The starting design was a 71-residue helical minibinder against an archaeal DUF35 domain-containing protein. Its first helix lay across the target's strands and an adjoining loop, while its fourth reached from those strands to a helical patch.

Target: MGEVSRFWRESVHRYRLMGNQCGNCKRIFFPPRDVCPICHRESIGKMKEFTLSGNGTIESFSVVHDVPPAFTRQRPYIIAIIRLDDGPSVTGQIVDSDPGEVEMGKRVTSVFRRVAQEGESGIIEYGYKFVLA

Starting binder: SNRRLKAYQLHLVALFLFPGPSAESARRAYDEFMRQYGPELSPEERRRVDEFAEEMIRNPDPATVLYDLAQ

Predicted complex (target, then binder):
Amino acid sequence: MGEVSRFWRESVHRYRLMGNQCGNCKRIFFPPRDVCPICHRESIGKMKEFTLSGNGTIESFSVVHDVPPAFTRQRPYIIAIIRLDDGPSVTGQIVDSDPGEVEMGKRVTSVFRRVAQEGESGIIEYGYKFVLA
Amino acid sequence: SNRRLKAYQLHLVALFLFPGPSAESARRAYDEFMRQYGPELSPEERRRVDEFAEEMIRNPDPATVLYDLAQ
Repeated sequence: MGEVSRFWRESVHRYRLMGNQCGNCKRIFFPPRDVCPICHRESIGKMKEFTLSGNGTIESFSVVHDVPPAFTRQRPYIIAIIRLDDGPSVTGQIVDSDPGEVEMGKRVTSVFRRVAQEGESGIIEYGYKFVLA
Repeated sequence: SNRRLKAYQLHLVALFLFPGPSAESARRAYDEFMRQYGPELSPEERRRVDEFAEEMIRNPDPATVLYDLAQ
């Protein structure tokens, strides 16, 4: 995680698709960076917030059939590397699809889904996941 | 990048995340992964998976692991 922002690494929002763009070279990064890894010093003060579209292409994936009993509703679990149209690649879960429908090169789009539940009266947190487009 | 290697690493990460991320869960995920897939790995794939797993054990942070895997 070399030049990834320390603020982002410590943020409860780090699972959201909010990156930044270098004002010098225009490259888009996710997670957001304090300093552009290409421009370095020339980018100081020029990293601007950028909300990623969430549209992309599957670069690699795995289907996990053997989930612990507590997670049976997530079976099979499909985890993938997605190349976003905006430039960055991200790792995320593919949901709402049969495993046989998932192939490298297929289009996906992000969706906002529940990622955790903290007890009966706890806070339910949401984050990004992907569906076949 | 090597799509076959990334698929193995993705599987390992999924096993790591399910029980809650920790150095212990990373070690368990590695052991389980190697029991199932170890015989299929080339020496280079084995080396890359080992390096990846060692880093997961050293720094068992889900955001870091997911980010590094996408690179």

All structures and binding effects here were computed, not measured. Mutations always refer to the binder, and target residues are marked as such.

On helix 1, L10 nestled among target S60, F61, I79, A80 and I81, H11 hydrogen-bonded to target S62, and F18 met target V67, P68, F71 and Y77. Just before helix 4, D61 formed a salt bridge with target R14. Within that helix, A63 touched target W8 and R14, the L66 backbone hydrogen-bonded to target T91, and A70 rested on target S89 and V90.

R3L+A7Y+H11L+A70H was predicted to weaken binding relative to the start. No reliable pose emerged, so the cause is uncertain. Leucine could not keep H11's side-chain hydrogen bond to target S62, and two alanines facing the target's strands became rings that may not have fitted.

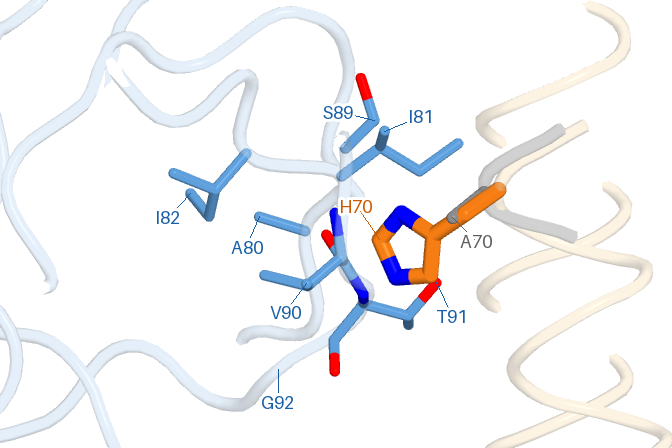
A70H overlaid on the earlier pose near target S89, V90 and T91, with the old side chain gray, the new orange and target residues blue. Each close-up shows one of several predicted models, with close polar atoms joined by dashes; a bond that most other predictions lack is treated as absent in the text.

With F18R+D61P+A63G+L66I, computed binding fell far below the start, and the binder could not be placed with confidence. Plausible costs were a charge in F18's hydrophobic patch, removal of the acid paired with target R14, and a flexible glycine in helix 4.

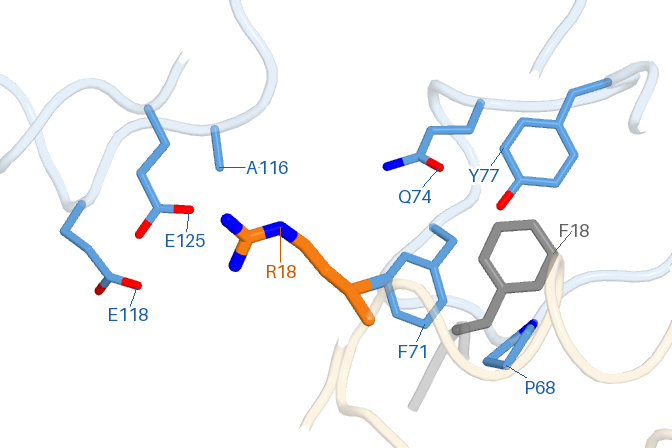
F18R beside target P68, F71 and Y77.

F18M+L66E was predicted to strengthen binding greatly and became the incumbent. M18 kept target V67 and Y77, gained V64 and gave up P68 and F71, while binder P19 picked up target F71. Flexible methionine may have fitted this patch better than a rigid ring. E66 retained leucine's packing and backbone hydrogen bond with target T91. Neither mutation was tested alone.

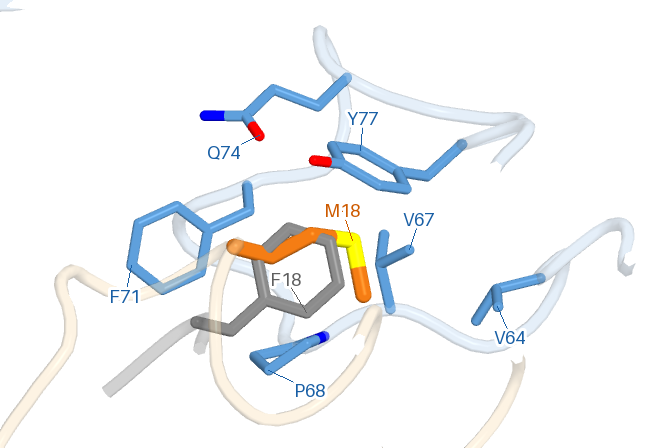
F18M among target V64, V67, F71 and Y77.

A63E+D68Y sent computed binding sharply down from the new incumbent. A63 had sat against target W8, R14 and Y15, whereas D68 had no lasting partner. Without a dependable pose, the contacts could not show which mutation was responsible.

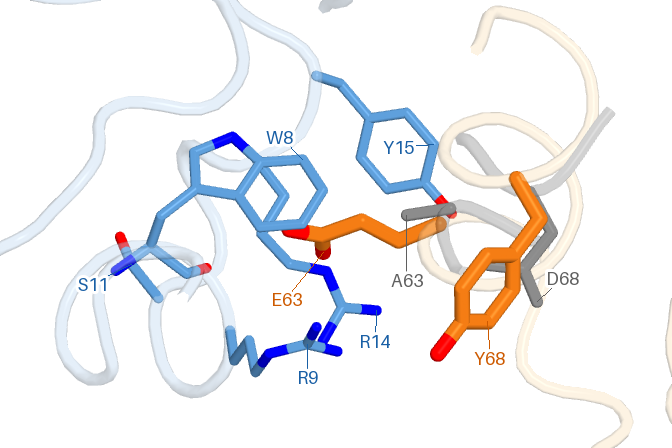
A63E+D68Y overlaid on the earlier pose near target W8, R14 and Y15.

P19A+D61V+A63L+E66Q was predicted to weaken binding greatly, and its placement was uncertain. Valine could not replace D61's salt bridge to target R14, leucine may have crowded target W8 and Y15, and alanine may have sacrificed P19's contact with target F71.

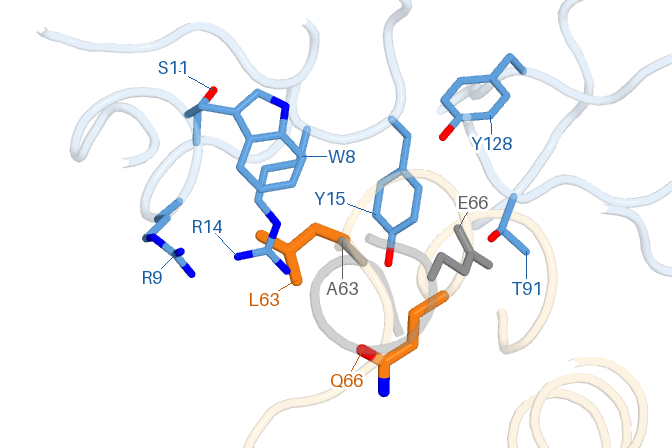
E66Q+A63L overlaid on the earlier pose near target W8, R14 and T91.

For M18F+Q36N+E66T+A70L, computed binding dropped steeply, leaving no trustworthy pose. The variant replaced both residues behind the earlier gain, and leucine may have been too large for A70's place against target S89 and V90.

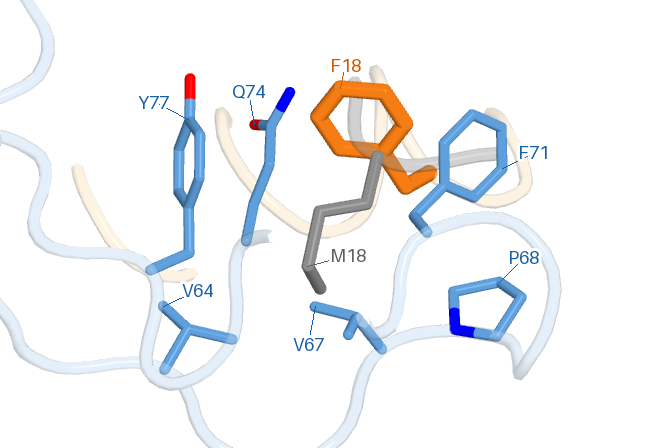
M18F beside target V64, V67 and Y77.

R3Q+H11W+M18L+E66K was predicted to weaken binding severely. The pose was unresolved, but tryptophan may have disrupted H11's hydrogen bond to target S62. The variant also put a branched side chain in M18's patch and reversed the charge next to target T91.

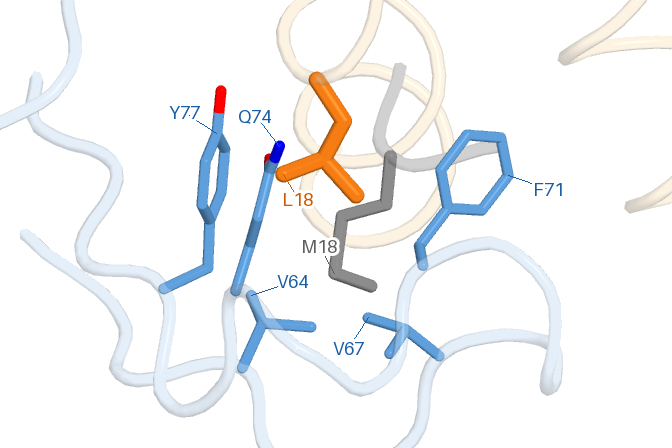
M18L near target V64, V67 and Y77.

With L10S+H11Y+M18F+E66L, computed binding went far down and no clear pose remained. Besides reverting both accepted mutations and enlarging H11, the variant exchanged L10 for a small polar serine, probably leaving target I79 and I81 poorly covered.

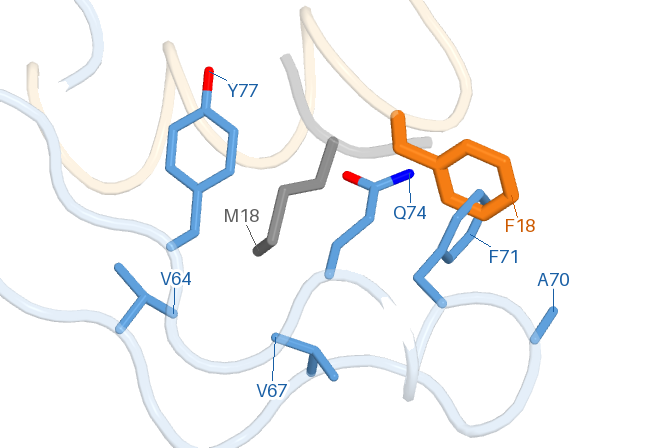
M18F overlaid on the earlier pose near target V67, F71 and Y77.

P19F+I57R+A63E+Y67I was predicted to strengthen binding and became the incumbent. E63 lay against target W8 and R14 and formed a salt bridge with R14, while binder D61 lost its own. F19 met target P68 instead of F71, and M18 extended over both. I67 kept tyrosine's contact with target P31 but not V4, and position 57 still had no regular partner. The new charge pair may have helped, although A63E had also appeared in a much weaker-ranked variant with D68Y, so the accompanying mutations mattered.

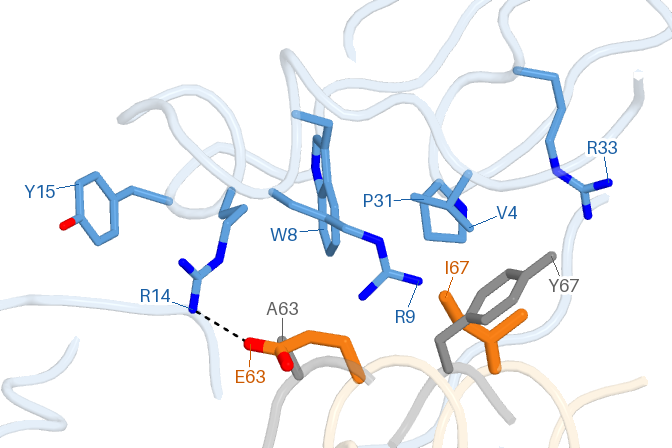
Y67I+A63E with target V4, W8, R14 and P31.

A7F+L15M+Q36Y+I67L lowered computed binding greatly against this incumbent. F7 only grazed the strand where A7's backbone had hydrogen-bonded to target S60. L67 let go of target P31, and A70 lost target S89. M15 stayed peripheral, and Y36's new contact with target H65 apparently did not compensate.

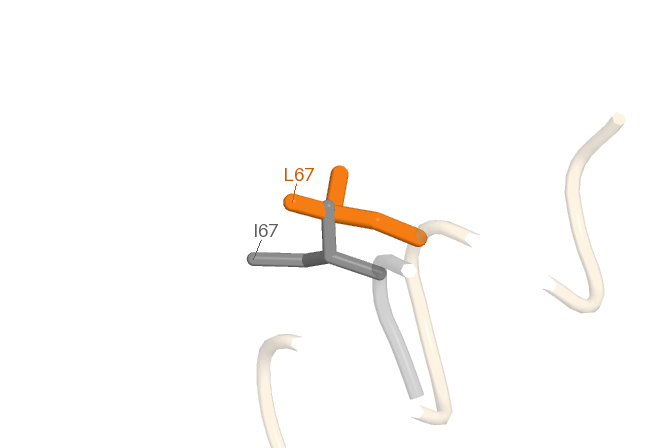
I67L with the old binder overlaid on the new pose and no target residue near enough to draw.

K6L+A7Y+L15K+A70T was predicted to weaken binding greatly. The binder shifted, with K15 hydrogen-bonding to the backbone of target D66 and T64 reaching target P31. However, L6 and Y7 only skimmed the strands, and E66, I67 and T70 lost their contacts. Larger residues at the two alanine positions may have pushed the helices out of place.

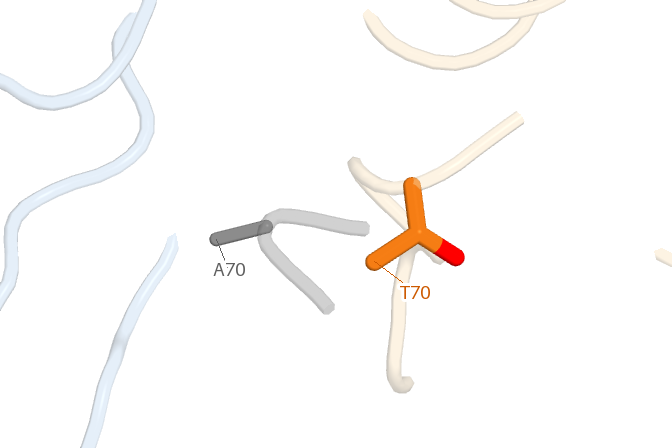
A70T with the old binder overlaid on the new pose and no target residue within drawing range.

Computed binding fell sharply with K6R+E66P+I67V+Q71E, which had no reliable pose. Proline was a likely contributor, since it lacks an amide hydrogen and could distort helix 4 where the backbone bonded to target T91. Valine also offered less reach toward target P31.

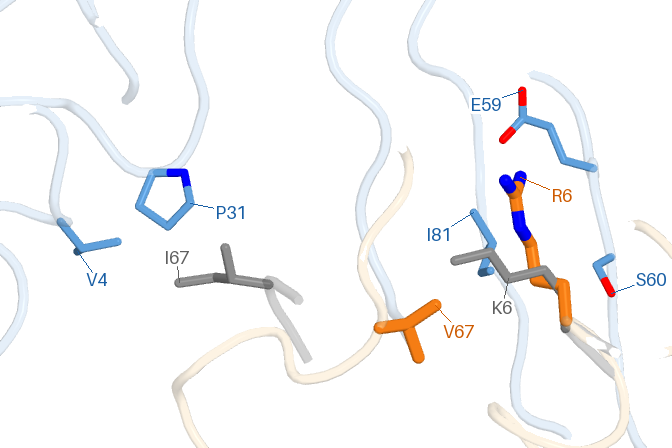
I67V+K6R overlaid on the earlier pose near target P31, S60 and I81.

H11E+E63D was predicted to weaken binding greatly. E11 still hydrogen-bonded to target S62 and D63 still paired with target R14, but the shorter acid left target W8 for P31. The binder moved, gaining contact with target D66 while losing target M104, V90 and the hydrogen bond to T91. Keeping the polar partners was evidently not enough.

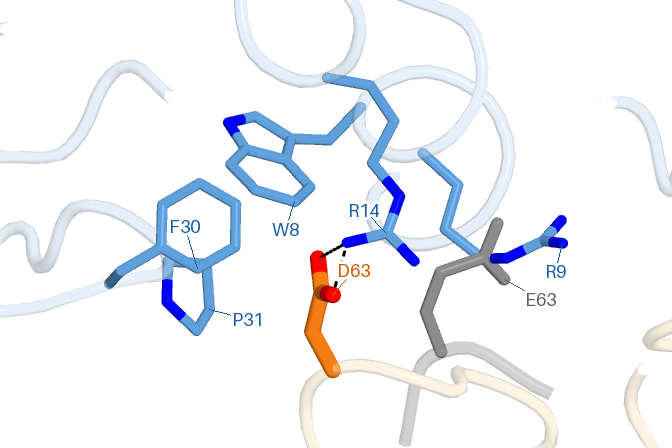
E63D with target W8, R14 and P31.

A14R+F19M+E32R+L69I drove computed binding far down and left the pose uncertain. A14 had fitted against target Y77 and I79, probably with little room for arginine. Any relief from removing E32's negative charge near target D66 did not rescue the variant.

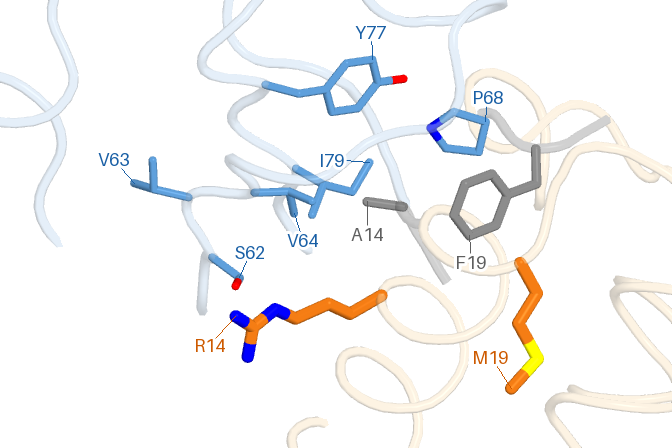
A14R+F19M near target P68, Y77 and I79.

R3I+L15K left computed binding about unchanged, and the incumbent stayed. I3 preserved the backbone hydrogen bond to target S60 and the contact with target M104. Unlike the peripheral L15, K15 lay on target V64 and made a salt bridge and hydrogen bond with target D66. The pose shifted, however, and helix 4 lost its salt bridge to target R14 and its hold on target T91, perhaps cancelling the gains.

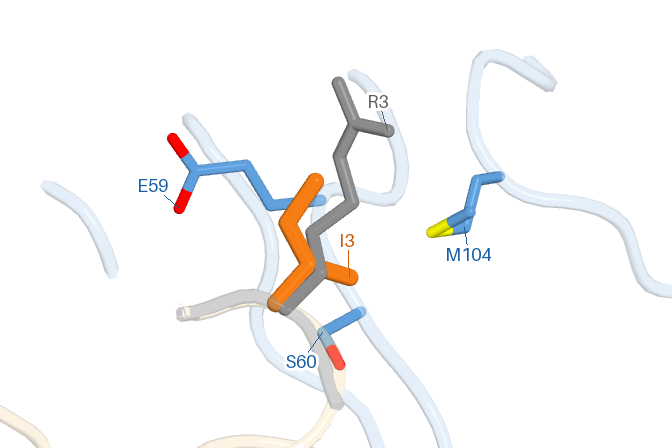
R3I beside target E59, S60 and M104.

R3I+L10I+V13I+A70T was predicted to weaken binding severely. I10 kept most of leucine's contacts, but neither it nor I3 held target S60, and I13 had no stable partner. In the shifted pose, helix 4 lost target P31, S89, V90 and T91. The same losses had accompanied A70T before, suggesting that branched threonine fitted poorly.

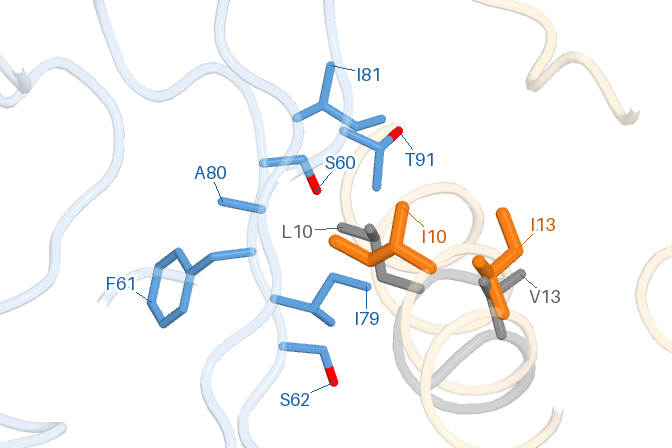
L10I+V13I near target F61, I79 and I81.

With H11Q+M18F, computed binding went down steeply, and no convincing pose emerged. Phenylalanine may have failed to follow the surface methionine covered from target V64 to Y77, or glutamine may have missed histidine's hydrogen bond to target S62. The starting design had accommodated F18, so the ring alone need not prevent docking.

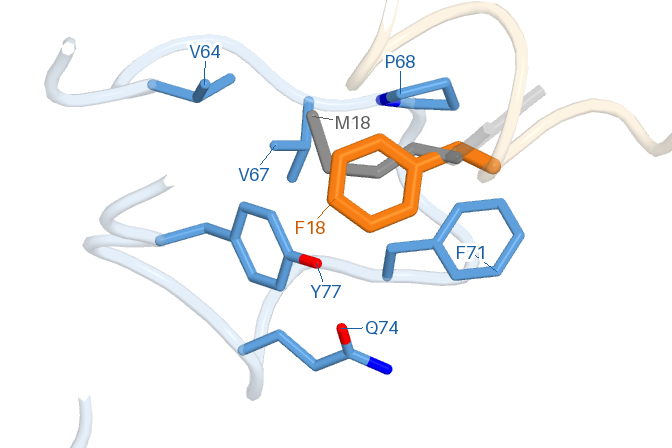
M18F among target V64, V67, P68, F71 and Y77.

The best design carried F18M+L66E and P19F+I57R+A63E+Y67I. It was predicted to bind far more strongly than the start, with a confidently modelled interface.

Final binder: SNRRLKAYQLHLVALFLMFGPSAESARRAYDEFMRQYGPELSPEERRRVDEFAEEMRRNPDPETVEIDLAQ

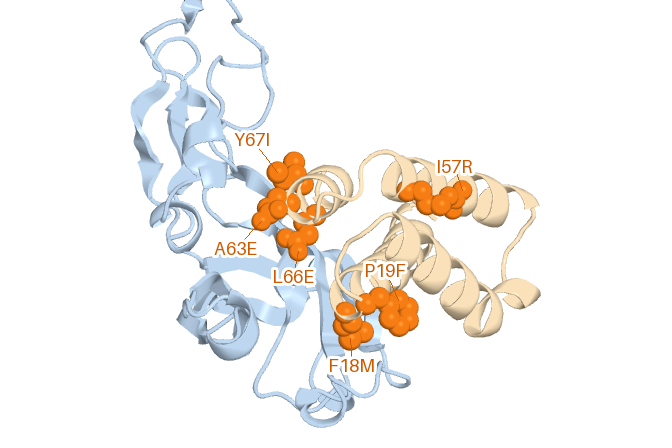
The final complex, with the target pale blue, the binder pale orange and the mutated side chains as orange spheres.

The predictions favored a binder that held this target with two helices, although mutations always came in groups and single-position preferences remain inferences. On helix 1, they favored leucine at 10 over target I79 and I81, histidine at 11 bonding to target S62, a small residue at 14, and flexible, hydrophobic methionine at 18, with F19 beside it on target P68. Position 3 seemed more tolerant. On helix 4, they favored an acid at 63 long enough to touch target W8 while pairing with R14, glutamate at 66 with its backbone bonded to target T91, isoleucine at 67 on target P31, and alanine at 70. They disfavored variants with added bulk at 7, 14 or 70, replacements for H11 or M18, or glycine or proline in helix 4. New contacts around target D66 brought no predicted gain when helix 4 lost contacts in exchange.